# Designing a minibinder for ADP-ribose pyrophosphatase

The target is ADP-ribose pyrophosphatase from Lactobacillaceae.

Target sequence: MTFEERVQSRQLVYQGGLVQVERQEVTLPDQTTATREIVRHQPAVAMLMITAQHKMIVEQQWRAATGGLTVEIPAGKVESGETMDQAAVRELNEETRLTAQHLEAVAQFYTSPGFTDELMKLYVATGLSVVATAFPQDPDEQIRLIKLDLATAVSQVQTGQIQDAKTVMAIWYWQSHPELGVEA

Starting binder sequence: SPLSPLDQRTANRALEKLPKSSDDYKELFRMLEEGAEPIDVHIMVFNIVMDNGLDFEEVYRAQ

Computed backbone of the complex, before any changes:
Amino acid sequence: MTFEERVQSRQLVYQGGLVQVERQEVTLPDQTTATREIVRHQPAVAMLMITAQHKMIVEQQWRAATGGLTVEIPAGKVESGETMDQAAVRELNEETRLTAQHLEAVAQFYTSPGFTDELMKLYVATGLSVVATAFPQDPDEQIRLIKLDLATAVSQVQTGQIQDAKTVMAIWYWQSHPELGVEA
Amino acid sequence: SPLSPLDQRTANRALEKLPKSSDDYKELFRMLEEGAEPIDVHIMVFNIVMDNGLDFEEVYRAQ
Repeated sequence: MTFEERVQSRQLVYQGGLVQVERQEVTLPDQTTATREIVRHQPAVAMLMITAQHKMIVEQQWRAATGGLTVEIPAGKVESGETMDQAAVRELNEETRLTAQHLEAVAQFYTSPGFTDELMKLYVATGLSVVATAFPQDPDEQIRLIKLDLATAVSQVQTGQIQDAKTVMAIWYWQSHPELGVEA
Repeated sequence: SPLSPLDQRTANRALEKLPKSSDDYKELFRMLEEGAEPIDVHIMVFNIVMDNGLDFEEVYRAQ
């Protein structure tokens, strides 16, 4: 059995600062043709940050795509020439002014493979402290930091106050690993 | 845990940028008097900088 679709052609439809959009014409396994609309996106990293008091740190910010405020774990794109581990360290600094003694990747996933190739790596960050040297803030970012205990975070997923996929995933991961952030 | 010298300086710089009558000033000052945890002070300072349009580099400088 084969599911593979053979790309016949690609057309760049849009080139933006964050994404590019291409249209593909593909041959399906039954030899008919179809159009695929694809959003190309650089890889990203996201961090489940757990404090010594067993709270997660999340950001409140406006998201243009949904037209509203969201509650999300810190995340950002991997830049040219850096590894995902390096991006995670940099994004922790840039978005929260924090560093972590322990930073471990726990999952890697496509965020919406039905239309985008955005690959995200989820990290757990513990042993948090304020950075000695802060990286420049992105000038158009406006964020607010919030701490949530696990019970509150789970409740906010259940009520729909938290609707961001990577954040829901991080909360459920934490719920299934309640020992995270507890020192040996 | 007590604040590191750097964390204390950062919090003091945030206080210096706020009117003493503001809710943010009063809350941060109270947190420092009561010995709030370093991570809680950090989150408060971070949010003060964002909410009031302060300069991160001035507040978070190493010196």

All structures and binding effects described here were computed, and none were measured.

## Trial 1

Replacing the binder's Asp51 with Glu and Tyr60 with Asp gave a predicted gain over the starting design. Glu51, on helix 3, kept the salt bridge to the target's Arg144. At loop position 60, Tyr had rested against the target's Arg97, whereas Asp paired with its positive charge. Binder Met50 lost touch with target Ile143. The added salt bridge may have helped, but neither replacement was tested alone. This design became the reference, the best so far.

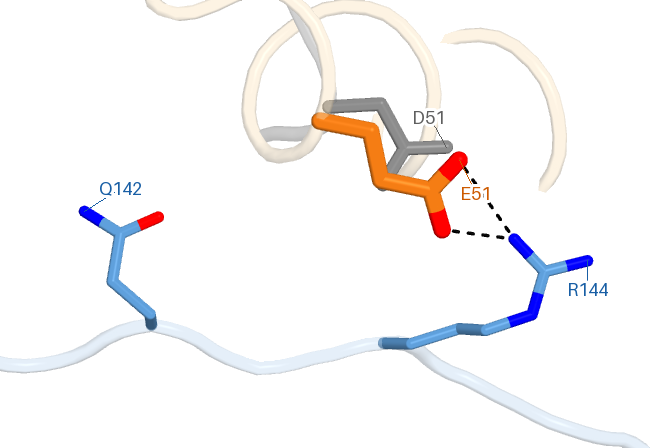
Asp51 to Glu near target Gln142 and Arg144, with the old side chain gray, the new one orange and target residues blue. Only one of the repeated predictions is pictured each time, with dashes for its possible hydrogen bonds; the text goes by what most predictions agree on, which may be fewer bonds.

## Trial 2

Ile39 to Glu with Phe46 to Tyr, both on binder helix 3, produced a predicted loss. Ile39 had lain against the target's Leu98 and Leu128, while Glu only grazed its Thr51, Gln53 and Lys147. Tyr46 kept the ring's contacts and added hydrogen bonds to target Gln137 and the Glu95 backbone. Giving up hydrophobic contact at 39 for little in return was a plausible cost. The reference stood.

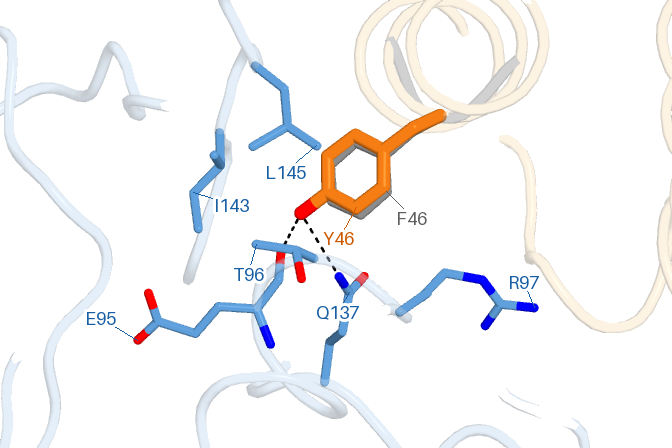
Phe46 to Tyr among target Glu95, Thr96, Arg97, Gln137, Ile143 and Leu145.

## Trial 3

His42 to Ile, Phe46 to Tyr and Met50 to Trp, all on binder helix 3, brought a large predicted loss and were dropped. His42 had hydrogen-bonded to the backbone of target Thr96 and touched Arg97, Leu98 and Val130. Ile, with no polar group to make that bond, kept only Val130. Tyr46 formed the same hydrogen bonds as before but lost target Thr96 and Ile143, while bulky Trp50 bonded to target Gln137 and reached Glu141 and Gln142. Both the missing histidine and crowding by Trp were possible causes.

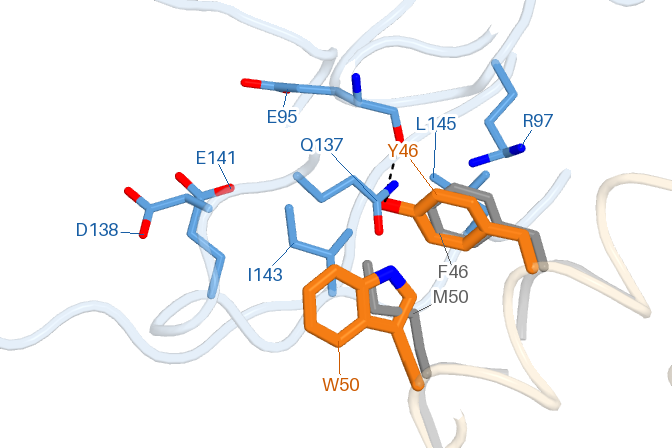
Phe46 to Tyr and Met50 to Trp, with target Glu95, Arg97, Gln137, Glu141, Ile143 and Leu145.

## Trial 4

The binder's Met50 went to Gln and Asp60 to Phe, for a predicted loss. Met50 had leaned on target Gln137, whereas Gln hydrogen-bonded to Gln142 and the Ile143 backbone. Phe60 stayed against target Arg97 but could not form the salt bridge. With polar bonds added at one site and removed at the other, the contacts offered no clear explanation. Neither replacement was kept.

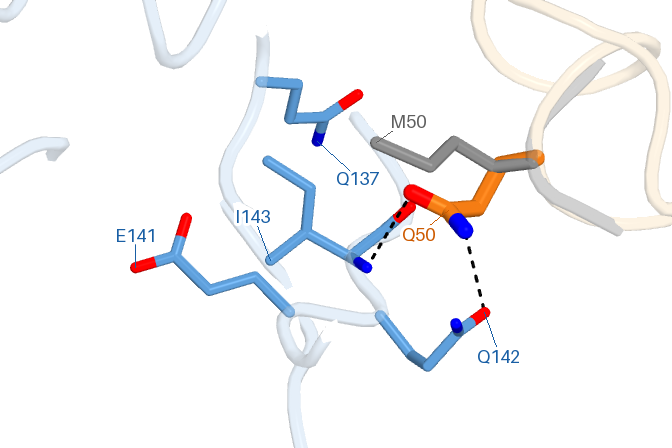
Met50 to Gln beside target Gln137, Glu141, Gln142 and Ile143.

## Trial 5

Combining Phe46 to Tyr with Met50 to Gln left predicted binding about the same, so the reference stayed. Binder Tyr46 again bonded to target Gln137 and the Glu95 backbone, and Gln50 to Gln137 and the Ile143 backbone. Polar groups must shed water to form such bonds, which may be why they brought no net benefit.

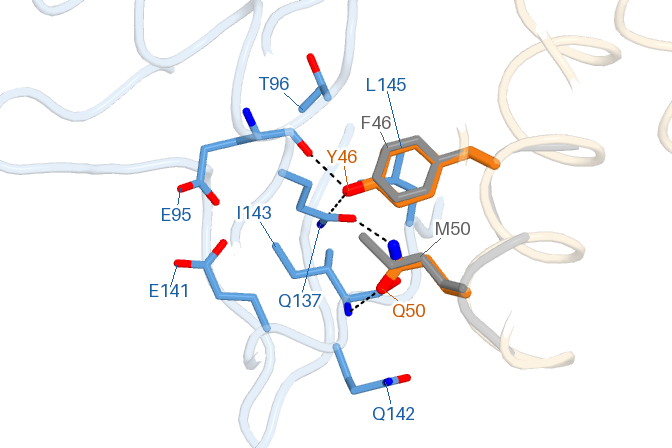
Phe46 to Tyr and Met50 to Gln, with target Glu95, Thr96, Gln137, Gln142, Ile143 and Leu145.

## Trial 6

Ile39 to Glu, Phe46 to Tyr and Met50 to Gln together gave a predicted loss and were discarded. Binder Tyr46 and Gln50 made the same contacts as in trial 5, while Glu39 left the target's Leu98 and Leu128 and touched only its Thr51. Because Glu39 was the sole difference from trial 5, the loss pointed to that replacement. A charge without a partner was probably a poor trade for hydrophobic packing.

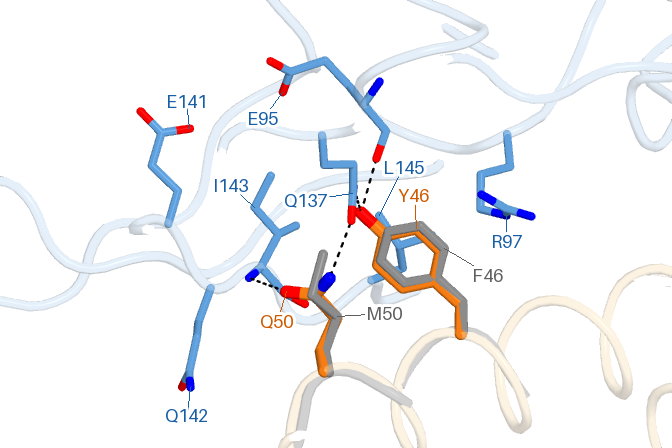
Phe46 to Tyr and Met50 to Gln, with target Glu95, Arg97, Gln137, Gln142, Ile143 and Leu145.

## Trial 7

Ile43 to Phe with Asn47 to Met, on binder helix 3, resulted in a large predicted loss. Ile43 had nestled against the target's Ile57, Leu145 and Lys147, and Asn47 had touched its Arg144 and hydrogen-bonded to the Leu145 backbone. The variant could not be placed reliably on the target, so its contacts were unknown. Phe may have been too bulky, and the Met side chain could not supply Asn's hydrogen bond. The reference was retained.

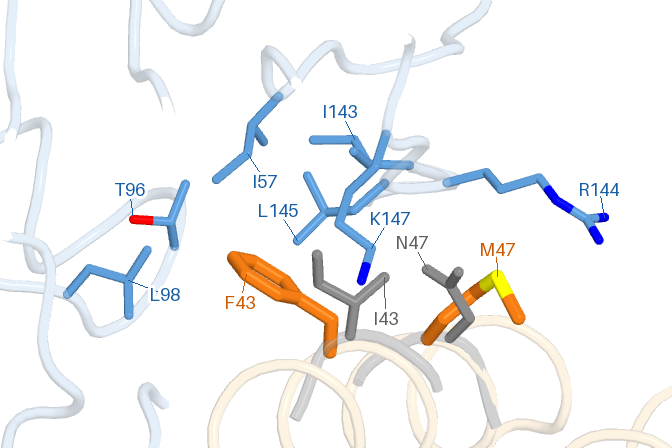
Ile43 to Phe and Asn47 to Met, with target Ile57, Leu98, Arg144, Leu145 and Lys147.

## Trial 8

Thr10 to Ile, Asp60 to Phe and Arg61 to Lys yielded a predicted gain. Binder positions 10, on helix 1, and 61, in the loop, had made no lasting contact. Now Ile10 brushed target Val130 and Lys61 brushed Ala132. Phe60 traded the salt bridge for packing against target Arg97. The binder's Leu6 and Asp7 also settled onto Val130, and its Ile39 onto target Ile57. Recruiting helix 1 may have mattered, though no replacement was isolated. All three entered the reference.

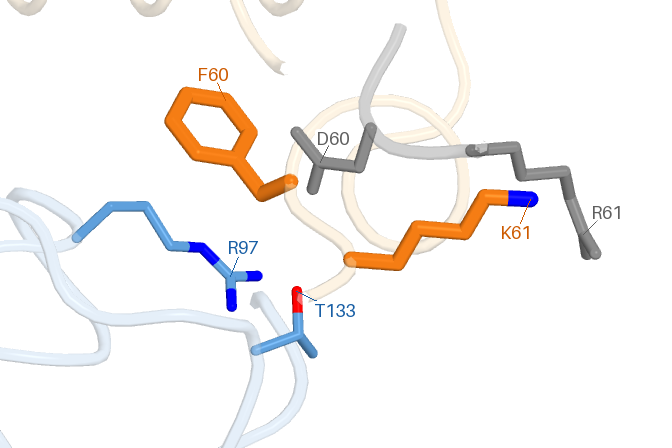
Asp60 to Phe and Arg61 to Lys near target Arg97 and Thr133.

## Trial 9

With Met50 to Gln and Ala62 to Asn, predicted binding was essentially unchanged. Binder Gln50 kept Met's contacts with target Gln142 and Ile143 and hydrogen-bonded to both. In the binder's loop, Asn62 bonded to the backbone of target Ala132, which Ala62 had only skimmed. Binder Asn47 lost its packing against target Leu145. Extra hydrogen bonds again did not add up to an advantage, and the reference held.

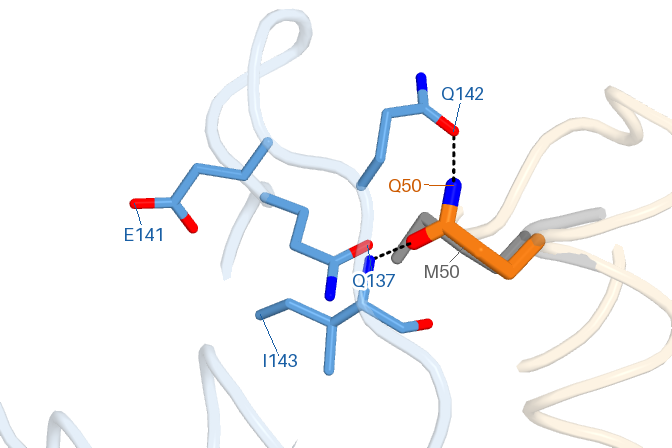
Met50 to Gln alongside target Gln137, Glu141, Gln142 and Ile143.

## Trial 10

Leu6 to Arg, Phe56 to Leu and Phe60 to His led to a predicted loss and were set aside. On binder helix 1, Leu6 had covered target Val130 and Ala132, which charged Arg hardly reached. In the binder's loop, Leu56 kept target Arg97 but lost Gln137, and His60 no longer held on to Arg97. The binder's Asp7 and Ile39 also lost the contacts gained in trial 8. Thinner nonpolar packing across several sites was the likely cost.

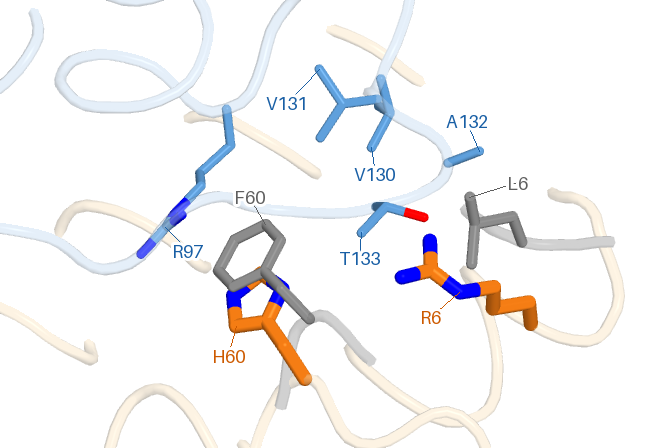
Leu6 to Arg and Phe60 to His, with target Arg97, Val130, Val131, Ala132 and Thr133.

## Trial 11

Ile39 to Glu and Phe46 to Tyr, tried on the current reference, made no appreciable predicted difference and were not adopted. Binder Glu39 gave up target Ile57 and Leu98, but this time formed a salt bridge with Lys147 and hydrogen bonds to the target's Thr51 and the backbone of Ala52 and Gln53. Tyr46 bonded to the target's Glu95 backbone. Finding polar partners may have let Glu39 pay for the lost packing, unlike in trials 2 and 6.

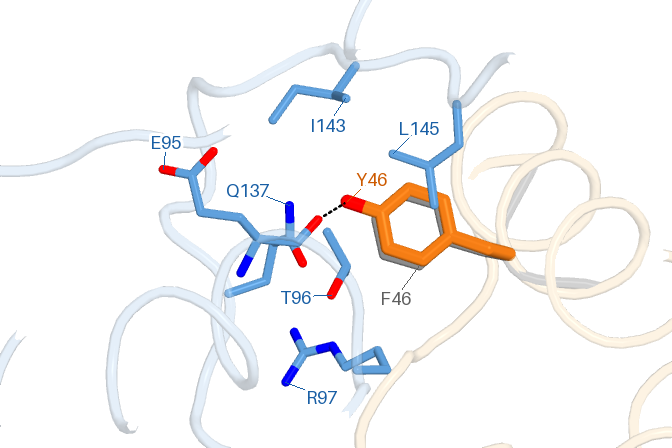
Phe46 to Tyr surrounded by target Glu95, Thr96, Arg97, Gln137, Ile143 and Leu145.

## Trial 12

A combination of Phe46 to Leu, Phe56 to Thr and Phe60 to Leu caused a large predicted loss. All three binder rings had touched target Arg97. Leu46 kept only target Thr96 and Leu145, Thr56 scarcely reached Arg97 and lost Gln137, and Leu60 stayed in contact. Binder Leu6 and Asp7 also came off target Val130. Aromatic rings can pack well against arginine's flat, charged group, so removing them together probably hurt. The reference did not change.

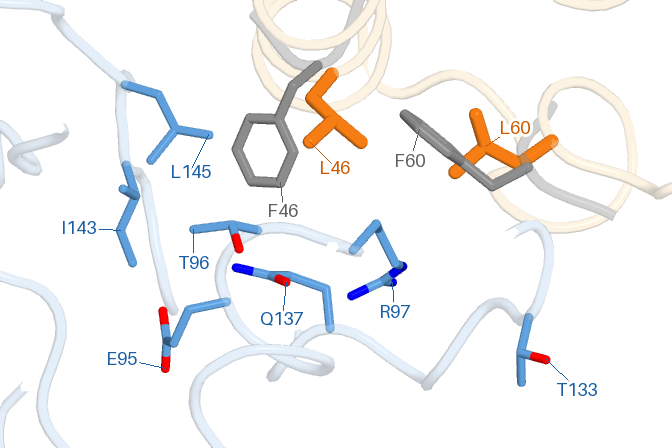
Phe46 to Leu and Phe60 to Leu, with target Glu95, Thr96, Arg97, Gln137 and Leu145.

## Trial 13

Glu57 to Ala and Phe60 to Tyr, both in the binder's loop, had little predicted effect. Ala57 lost Glu's salt bridge to target Arg97, while Tyr60 stayed on Arg97 and also reached Val130. Either the bridge was worth little or the added contact offset its removal. Neither replacement was carried forward.

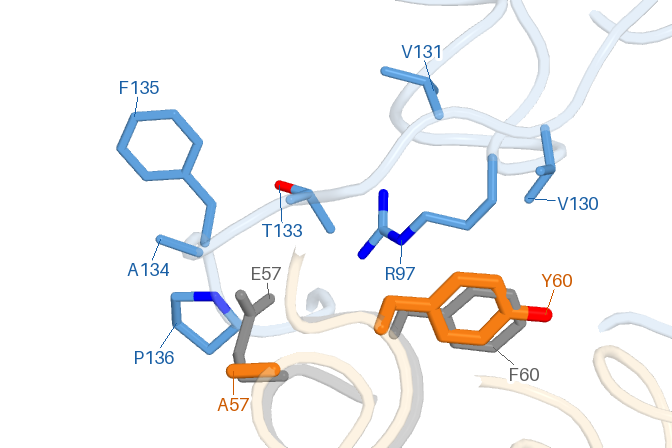
Phe60 to Tyr and Glu57 to Ala, with target Arg97, Val130, Ala134 and Pro136.

## Trial 14

Met50 to Gln with Glu57 to Arg delivered a predicted gain. Where binder Met50 had only packed, Gln hydrogen-bonded to target Gln137, Gln142 and the Ile143 backbone. Arg57 gave up the salt bridge to target Arg97 and lay along Ala134 and Pro136. Binder Ile10 and Phe60 packed against target Val130, and Phe60 formed a backbone-to-backbone hydrogen bond with Ala134. Since Gln50 had not brought a gain with other partners, a better-seated binder loop was a reasonable, unproven explanation. This became the reference.

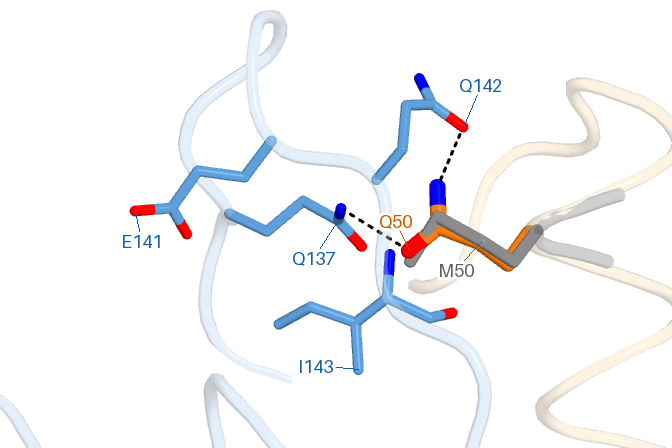
Met50 to Gln facing target Gln137, Glu141, Gln142 and Ile143.

## Trial 15

Changing Phe46 to Val and Lys61 to Val gave a predicted loss, and both were dropped. Binder Val46 retained target Arg97 and Leu145 but lost Glu95, Thr96 and Ile143, and neighboring Gln50 lost its bond to the Ile143 backbone. Val61, like Lys, only just touched target Ala132. Small contacts appeared elsewhere, but an underfilled site at 46 seemed the likelier influence.

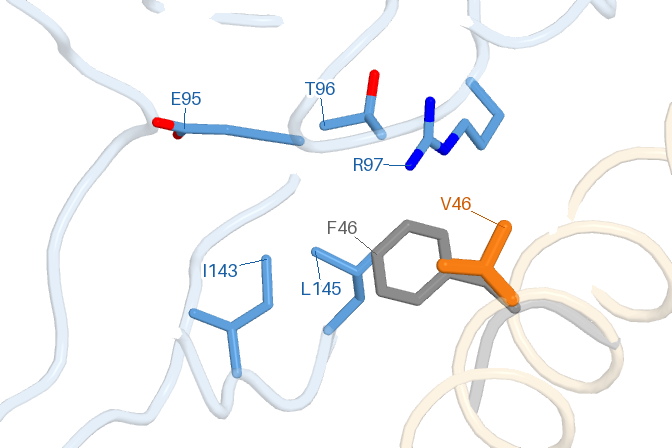
Phe46 to Val among target Glu95, Thr96, Arg97, Ile143 and Leu145.

## The final design

The best design came from trial 14 and carried Ile10, Gln50, Glu51, Arg57, Phe60 and Lys61. It showed a large predicted gain over the start, with a confidently modelled interface.

Final binder sequence: SPLSPLDQRIANRALEKLPKSSDDYKELFRMLEEGAEPIDVHIMVFNIVQENGLDFREVFKAQ

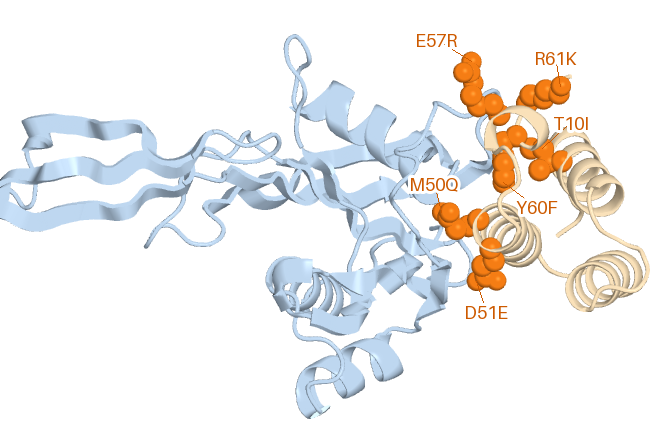
The final complex, with the target pale blue, the binder pale orange and side chains that differ from the start as orange spheres.

## What the predictions favor

Binder helix 3 carried the core of the interface. The predictions favor aliphatic side chains at 39 and 43, facing the target's Ile57, Leu98 and Leu145, and an aromatic ring at 46, spanning target Glu95 to Arg97, Ile143 and Leu145. Phe sufficed there, with no sign of a benefit from Tyr. They also favor keeping His42 and Asn47, which bonded to the target backbone at Thr96 and Leu145. Acidic binder residues at 40 and 51 paired with target Lys147 and Arg144, and Gln50 suited the polar loop around target Gln137 and Gln142.

Beyond that helix, the predictions favor aromatic binder residues at 56 and 60 against target Arg97, Arg57 along target Ala134 and Pro136, and nonpolar residues at 6 and 10 over target Val130.

They argue against shrinking the aromatic rings, adding bulk at 43, removing the backbone hydrogen bonds from 42 and 47, or placing an unpaired charge at 39. Most of these preferences rest on combined replacements, and extra hydrogen bonds did not reliably bring a predicted gain.